Student: The target is 50S ribosomal protein L29 from Fusobacterium.

Target sequence: MTKLESTKKAICGQLGIKNREMVEEKLNSLAIDMLKRKNFLKKMNMTGKKNIEELSEKYTEITGRIIQKIKEINGIL

Starting antibody Fv: VH: QVQLQESGAGLVKPSETLSLTCGVAGGSISSYYWSWIRQPPGKGLEWIGEINGSGRTNYNPSLKSRVTISVDTSKSQFSLKLSSVTAADTAVYYCARGWGRNTSLKVFGYWGQGTLVTVSS VL: DIQMTQSPSILSASVGDRVTITCRASQSIFVFLAWYQQKPGKAPTLVIYDASKLQSGVPSRFSGTESGTEFTLTISSLQPDDFATYYCQQYFDSPVTFGQGTKLEIK

In silico complex, binder last:
């Protein structure tokens, strides 16, 4: 199972999504952002203090997108 | 390192307007969202609203009809006006910076020291 | 608005104790929860974001967990500097809202 597919399955469980077909494209988009967010968090841990403000900014921007995408999916369901 | 400091009158009469200013040092005001948060004595915290460098605001619906937040980027300041105050508006008022430069993410890593405003005859 | 309910309101403990503070959201907020520490006469300081991630400079004895709408803050071995009031805060939906606080005091 790919990282993307396992992430989408986890999202479906968390959001209570029973009919993926209604939201498949938005689910893909959300899963991609969640994977990007995990990568930024890993980079923040690896860099110590170097570039922390820039990486923190990217992390917060992606977090805001994720929150918005969750609300969009919930508005459809 | 960003430093925030509240200033304004500590005593306001009922029905008048509470007015506070937050000075921002050690960082750019223009890119971030800035919030006012208050805490009545011995009680919890209440988010009042936010503004960014371009003047875009979001207010707590419970206070929206009485709240105006403004920004002056040339002075590196943002302000709060709360009209028609009552004793229920007595609180310590904090200014704070949210996370993110262009995205409002209301996690507050930088706070002012807070200033008590008492509403009393 | 999303209500955040903390328990207990007051927690008495001794240095070295393991303590747990609980926060419950009135609806799903996913992981979008922060914990703040506030000492008397001072502004709150951020301890945890994303339900479980430690803010830079926070001692590793602090940890956070999430299960559904229930969130916990745990201090594994209480130190004198940890006696304070703790607030949870959701940032999933506007207006952002805080729990009523848990005062952690010396026994």
């Amino acid at each position: 199972m790919t990282k993307l597919e396992s992430t989408k399955k986890a999202i479906c469980g968390q959001l209570g999504i029973k009919n993926r077909e209604m939201v498949e494209e938005k689910l893909n988009s959300l899963a991609i952002d969640m994977l990007k967010r995990k990568n930024f968090l890993k980079k923040m841990n690896m860099t110590g203090k170097k570039n922390i403000e820039e990486l923190s900014e990217k992390y917060t921007e992606i977090t805001g997108r994720i929150i918005q995408k969750i609300k969009e999916i919930n508005g459809i369901l | 390192q960003v430093q925030l400091q509240e200033s304004g009158a500590g005593l306001v009469k009922p029905s008048e307007t509470l007015s506070l200013t937050c000075g921002v040092a050690g960082g750019s005001i223009s890119s971030y969202y800035w919030s006012w948060i208050r805490q009545p004595p011995g009680k919890g915290l209440e988010w009042i609203g936010e503004i960014n460098g371009s003047g875009r605001t979001n207010y707590n619906p419970s206070l929206k009809s009485r709240v105006t937040i403004s920004v002056d980027t040339s002075k590196s300041q943002f302000s709060l006006k709360l009209s028609s105050v009552t004793a229920a508006d007595t609180a310590v008022y904090y200014c704070a910076r949210g996370w993110g430069r262009n995205t409002s993410l209301k996690v507050f890593g930088y706070w002012g020291q807070g200033t008590l405003v008492t509403v009393s005859s | 608005d999303i209500q955040m309910t903390q328990s207990p309101s007051i927690l008495s403990a001794s240095v070295g104790d393991r303590v747990t503070i609980t926060c419950r959201a009135s609806q799903s907020i996913f992981v979008f929860l922060a914990w703040y520490q506030q000492k008397p006469g001072k502004a709150p300081t951020l301890v945890i974001y994303d339900a479980s991630k430690l803010q830079s400079g926070v001692p590793s004895r602090f940890s956070g967990t999430e299960s559904g709408t229930e969130f916990t803050l745990t201090i594994s071995s209480l130190q004198p500097d940890d006696f304070a009031t703790y607030y949870c805060q959701q940032y999933f939906d506007s207006p952002v809202t805080f729990g009523q606080g848990t005062k952690l005091e010396i026994k």

Tutor: Every structure and outcome here is a computed prediction, untested by experiment.

Student: Numbering sequentially along each chain, what does heavy-chain Gly100→Gln + light-chain Asp50→Tyr do?

Tutor: This mutant is far inferior to the start by the score. Heavy-chain Gly100, in CDR-H3, only grazes target Thr60, while light-chain Asp50, in CDR-L2, forms a salt bridge with target Arg37 and a hydrogen bond with target Tyr59. The mutant cannot be placed reliably on the target. Losing the charge pair is a plausible cause, but either substitution could be responsible.

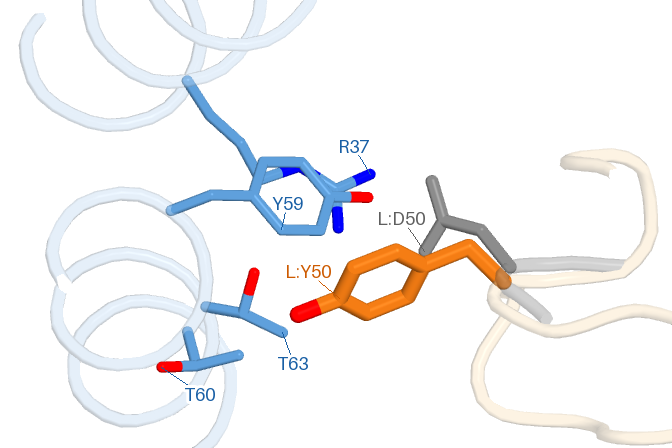
Light-chain Asp50→Tyr is overlaid on the earlier pose, with the old side chain gray, the new one orange, and target Arg37, Tyr59, Thr60 and Thr63 blue. Each close-up shows one of several predicted models, with close polar atoms joined by dashes; the text goes by what most predictions agree on, which may be fewer bonds.

Student: What about heavy-chain Trp99→Gln, in CDR-H3?

Tutor: It underperforms the start in silico. The tryptophan rests against target Thr60, which glutamine hardly reaches. A flexible polar side chain seems a poor replacement for that nonpolar surface.

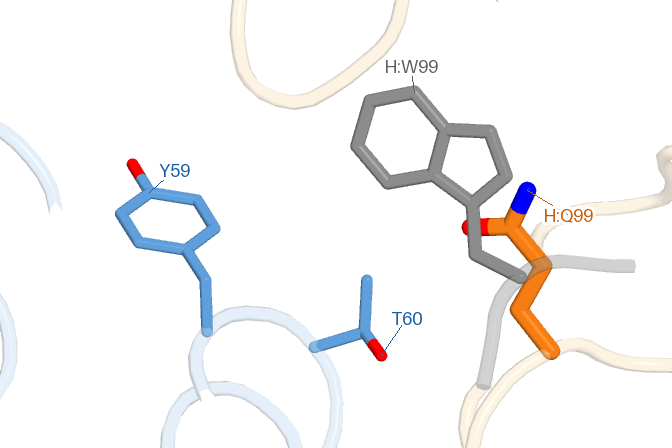
Heavy-chain Trp99→Gln is shown with target Tyr59 and Thr60.

Student: And light-chain Phe30→Thr, in CDR-L1?

Tutor: That is predicted to be strongly deleterious. In the starting design the ring lies against target Leu15 and Ile70, both hydrophobic helix residues. With threonine, no dependable binding arrangement emerges, perhaps because a small, partly polar side chain cannot cover that patch.

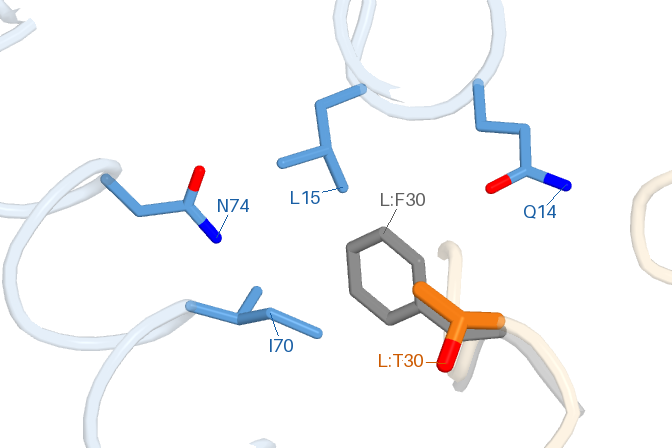
Light-chain Phe30→Thr appears beside target Gln14, Leu15, Ile70 and Asn74.

Student: How does light-chain Phe92→Leu, in CDR-L3, fare?

Tutor: It outperforms the start in silico and becomes the best design so far. Leucine keeps the packing against target Ile67 and Ile70, although the backbone hydrogen bond to target Lys71 goes. Meanwhile, light-chain Ser28 gains a hydrogen bond to target Gln14, and light-chain Phe30 reaches target Met34. The smaller hydrophobic residue may let CDR-L1 settle closer.

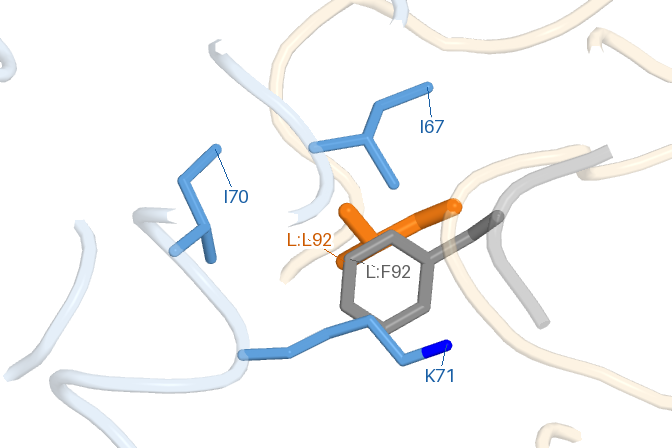
Light-chain Phe92→Leu is drawn with target Ile67, Ile70 and Lys71.

Student: Suppose light-chain Val31→Asp is added, in CDR-L1?

Tutor: The substitution is predicted to be beneficial and is carried forward with light-chain Leu92. Valine only brushes target Arg37, whereas aspartate forms a salt bridge with it. A negative charge suits this spot beside a positive side chain, which probably explains the gain.

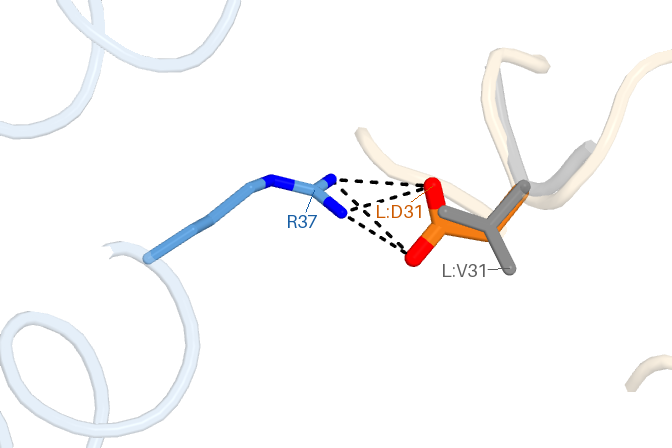
Light-chain Val31→Asp is shown next to target Arg37.

Student: What happens with light-chain Phe30→Val?

Tutor: By the score, it is far inferior to the best design so far. The phenylalanine now nestles among target Ile11, Gln14, Leu15, Met34 and Ile70, and valine retains only Gln14. New packing of heavy-chain Thr103 on target Gly64 and light-chain Tyr49 on target Tyr59 does not compensate. Valine is hydrophobic but apparently too short to span the site.

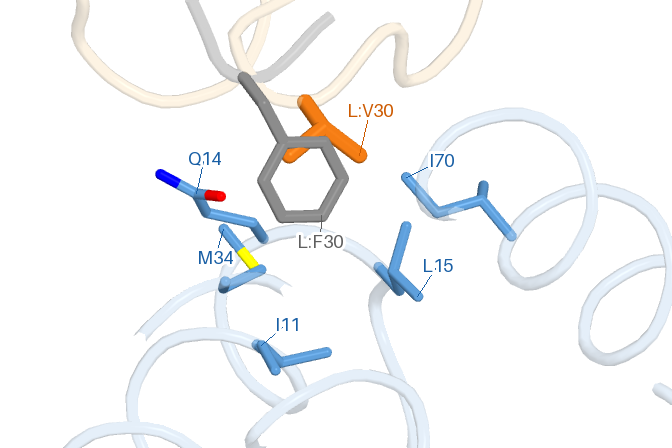
Light-chain Phe30→Val appears among target Ile11, Gln14, Leu15, Met34 and Ile70.

Student: And light-chain Phe30→Tyr + Asp93→Tyr?

Tutor: The pair is predicted to be strongly deleterious. Beforehand, light-chain Phe30 fills its largely hydrophobic site, and light-chain Asp93, in CDR-L3, makes only glancing contact with target Lys71. The mutant's placement is too uncertain to describe new contacts, and this result cannot separate the substitutions.

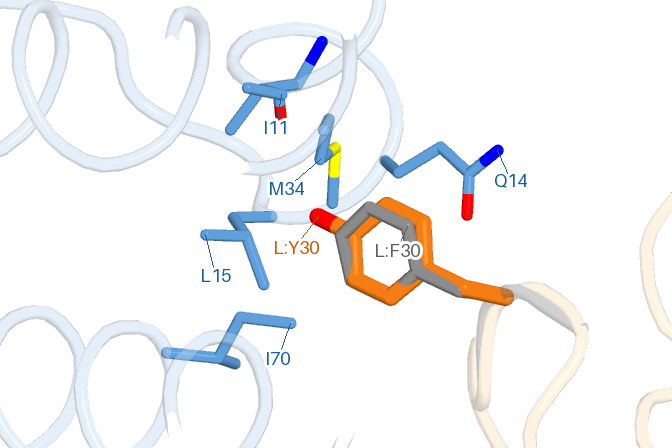
Light-chain Phe30→Tyr is superimposed on the earlier pose near target Ile11, Gln14, Leu15, Met34 and Ile70.

Student: What does the reversal, light-chain Leu92→Phe, give?

Tutor: It underperforms in silico, so leucine stays. Leucine touches target Ile67 and Ile70, while phenylalanine keeps only Ile70. Light-chain Asp93 gains a salt bridge with target Lys71, but light-chain Ser28 loses its hydrogen bond to target Gln14, and light-chain Phe30 loses target Met34. Those same contacts arrived with leucine, supporting the idea that this position influences how CDR-L1 sits.

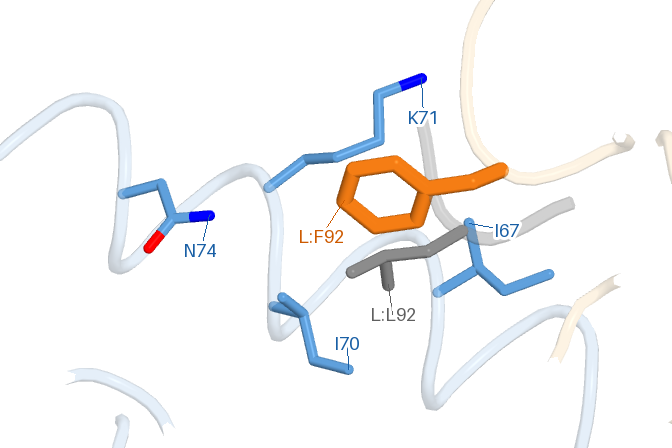
Light-chain Leu92→Phe is shown with target Ile67, Ile70, Lys71 and Asn74.

Student: How about light-chain Phe30→Ile?

Tutor: This mutant is far inferior by the score. Like valine, isoleucine keeps target Gln14 and gives up target Ile11, Leu15, Met34 and Ile70. Heavy-chain Thr103 picks up target Gly64, and light-chain Ser28 bonds to the backbone of target Gln14, without making up the loss. The site seems to need the reach and flat shape of a ring as well as hydrophobicity.

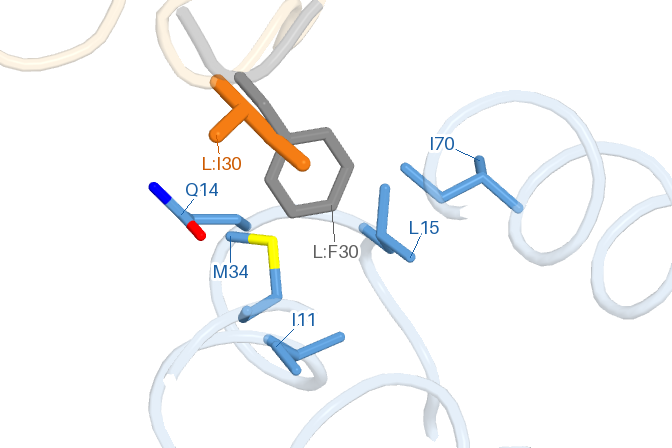
Light-chain Phe30→Ile is drawn among target Ile11, Gln14, Leu15, Met34 and Ile70.

Student: What of light-chain Phe32→Met, in the same loop?

Tutor: It is predicted to be deleterious. Phenylalanine lies across target Thr63, Ile66, Ile67 and Ile70, and methionine keeps all but Ile70. Light-chain Tyr91 also loses target Ile67, although light-chain Tyr49 gains target Tyr59. A rigid ring probably covers this helix face and supports its neighbors better than a flexible chain.

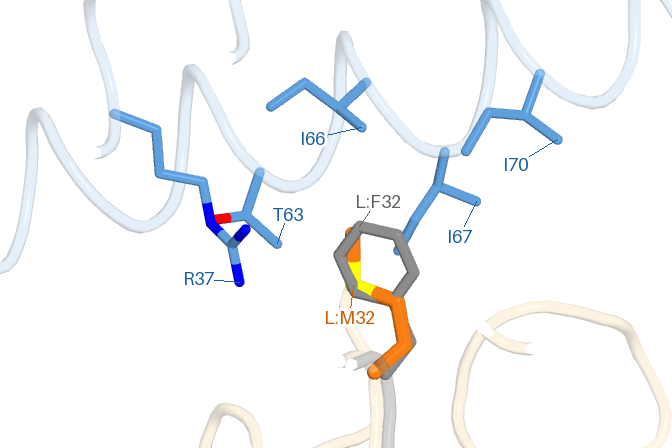
Light-chain Phe32→Met appears with target Arg37, Thr63, Ile66, Ile67 and Ile70.

Student: And heavy-chain Arg101→Lys, in CDR-H3?

Tutor: The prediction is neutral, and arginine is retained. Both side chains form a salt bridge with target Glu57, and lysine also packs against it. Either positive group appears to serve.

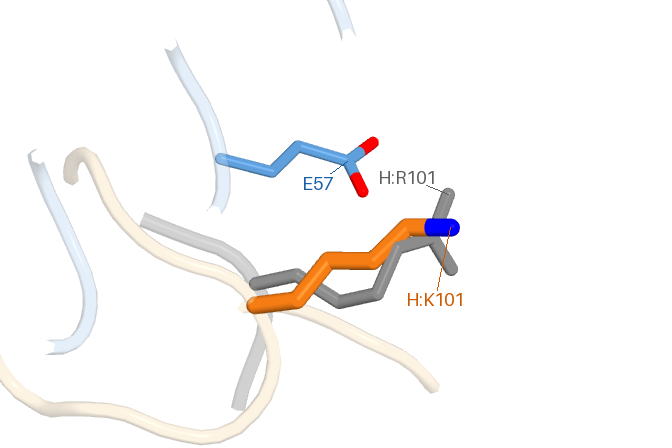
Heavy-chain Arg101→Lys is shown beside target Glu57.

Student: What does light-chain Ala51→Gly do in CDR-L2?

Tutor: It performs about equally in silico and is not kept. Neither residue makes lasting contact with the target, which fits the lack of effect. Heavy-chain Thr103 gains packing against target Gly64 with no evident benefit.

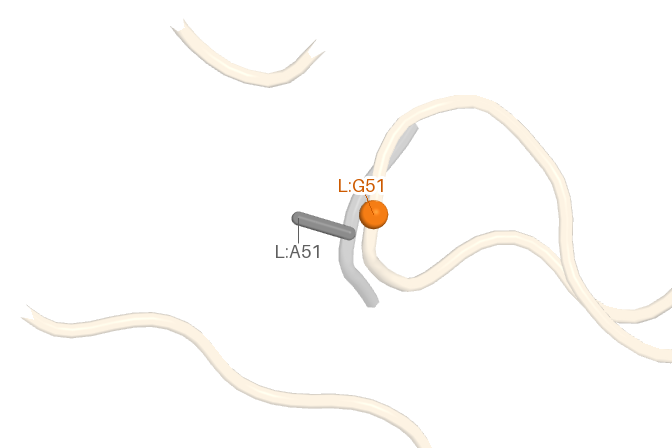
Light-chain Ala51→Gly is shown with no target residue near enough to draw.

Student: How does light-chain Asp31→Gly compare?

Tutor: It is inferior by the score. The salt bridge from this position to target Arg37 disappears, and glycine makes no stable contact of its own, though light-chain Tyr49 gains target Tyr59. Aspartate has now outperformed both valine and glycine, which points to its charge as the useful feature.

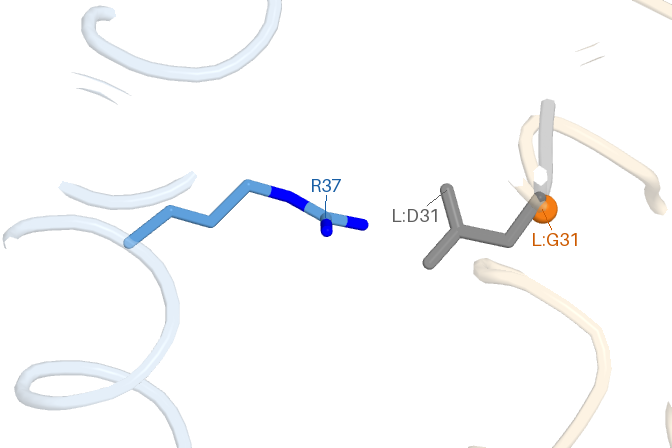
Light-chain Asp31→Gly appears next to target Arg37.

Student: What about heavy-chain Leu105→Val + light-chain Asp93→Trp?

Tutor: The mutant is superior by the score, and both substitutions join the best design so far. In CDR-H3, leucine contacts target Thr60 and Thr63, and valine keeps only Thr63. In CDR-L3, where aspartate merely skims target Lys71, tryptophan spreads over target Leu15, Ile70, Lys71 and Asn74. Light-chain Ser94 also gains a hydrogen bond to target Lys71. The large ring plausibly extends the hydrophobic interface, but neither substitution is examined alone, so the credit belongs to the pair.

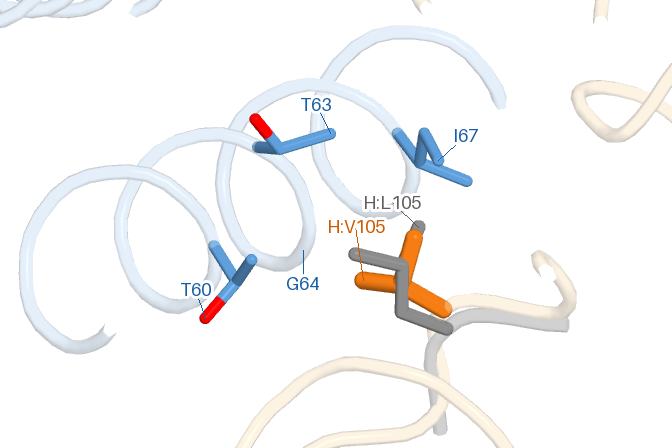
Heavy-chain Leu105→Val is drawn with target Thr60, Thr63, Gly64 and Ile67.

Student: And heavy-chain Trp99→Gln + light-chain Phe30→Tyr?

Tutor: Together they underperform by a wide margin in silico. They alter both the tryptophan resting on target Thr60 and the ring lodged among target Ile11, Gln14, Leu15, Met34 and Ile70, and no trustworthy pose results. The glutamine was already unfavorable alone in the starting design, but its share of this loss is unclear.

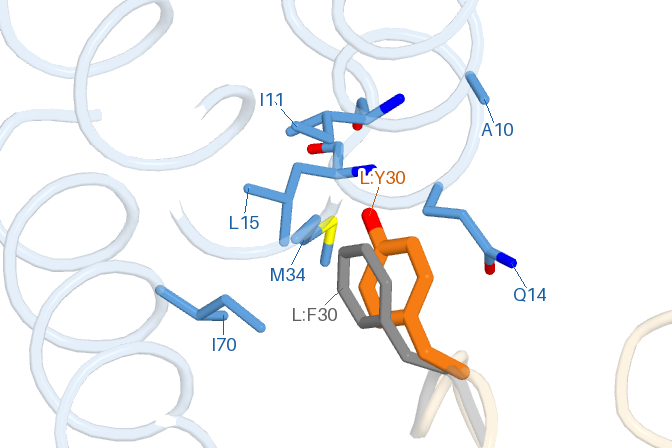
Light-chain Phe30→Tyr is laid onto the earlier pose beside target Ala10, Ile11, Gln14, Leu15, Met34 and Ile70.

Student: What happens with heavy-chain Trp99→Leu?

Tutor: It is predicted to be neutral, so tryptophan stays. Leucine preserves the packing against target Thr60, although light-chain Ser94 loses its hydrogen bond to target Lys71. Taken with the glutamine result, this suggests that the position needs nonpolar bulk but not necessarily a ring.

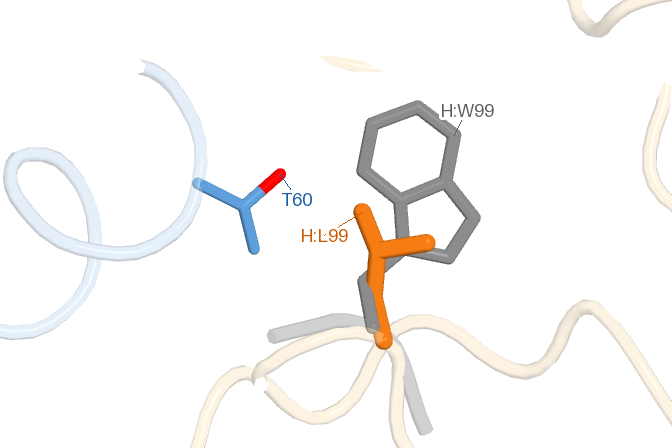
Heavy-chain Trp99→Leu is shown against target Thr60.

Student: How does heavy-chain Val105→Ser + light-chain Trp93→Asn fare?

Tutor: By the score, it is far inferior. Serine gives up valine's packing on target Thr63 and only grazes target Thr60 and Gly64. Asparagine holds none of tryptophan's contacts with target Leu15, Ile70, Lys71 and Asn74, and the bond from light-chain Ser94 to target Lys71 goes too. Both substitutions trade nonpolar surface for smaller polar groups, a likely cause, though their separate costs are unknown.

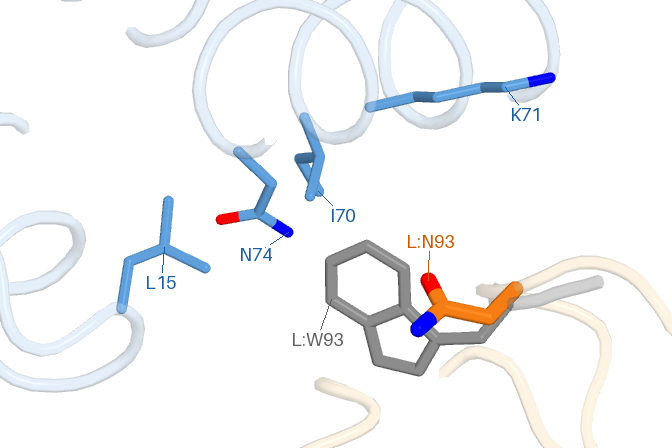
Light-chain Trp93→Asn appears with target Leu15, Ile70, Lys71 and Asn74.

Student: And light-chain Phe30→Tyr by itself?

Tutor: It is predicted to be strongly deleterious. Tyrosine keeps target Gln14, Met34 and Ile70 but loses target Ile11 and Leu15. Light-chain Trp93 and Ser94 both lose target Lys71, while heavy-chain Thr103 gains target Gly64. The added hydroxyl may be too bulky or too polar for the site, shifting the ring. It could also account for much of the loss in the double mutants carrying this substitution.

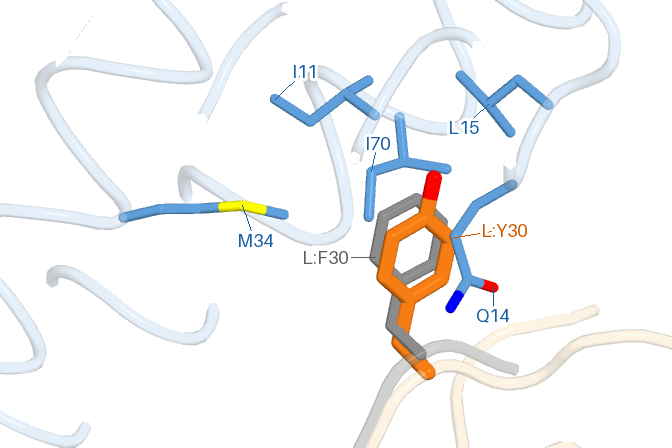
Light-chain Phe30→Tyr is drawn among target Ile11, Gln14, Leu15, Met34 and Ile70.

Student: Which design is best overall?

Tutor: It is the one with heavy-chain Leu105→Val and light-chain Val31→Asp + Phe92→Leu + Asp93→Trp. It far outperforms the start in silico, and its interface is predicted with confidence.

Final sequence: VH: QVQLQESGAGLVKPSETLSLTCGVAGGSISSYYWSWIRQPPGKGLEWIGEINGSGRTNYNPSLKSRVTISVDTSKSQFSLKLSSVTAADTAVYYCARGWGRNTSVKVFGYWGQGTLVTVSS VL: DIQMTQSPSILSASVGDRVTITCRASQSIFDFLAWYQQKPGKAPTLVIYDASKLQSGVPSRFSGTESGTEFTLTISSLQPDDFATYYCQQYLWSPVTFGQGTKLEIK

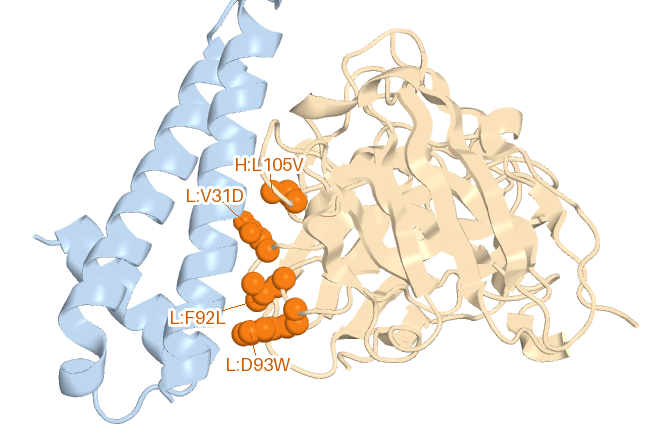
The whole final complex shows the target in pale blue and the binder in pale orange, with side chains that differ from the start as orange spheres.

Student: So what does this target want from a binder?

Tutor: The predictions favor closely fitted hydrophobic side chains on its helices, supplied mostly by the light chain. Light-chain Phe30 looks the most demanding, reaching target Ile11, Gln14, Leu15, Met34 and Ile70. Around target Ile67, light-chain position 32 prefers phenylalanine to methionine, and light-chain position 92 prefers leucine to phenylalanine. Light-chain Trp93, covering target Leu15, Ile70, Lys71 and Asn74, is favored in combination with heavy-chain Val105 on target Thr63. At heavy-chain position 99, either tryptophan or leucine can cover target Thr60.

They also favor complementary charges around that core: light-chain Asp31 and Asp50 for target Arg37, and arginine or lysine at heavy-chain position 101 for target Glu57. Light-chain Ser28 and Ser94 add modelled hydrogen bonds to target Gln14 and Lys71, respectively.

The predictions argue against threonine, valine, isoleucine or even tyrosine at light-chain position 30, against removing the acidic groups near target Arg37, and against exchanging the nonpolar contact residues for smaller polar ones.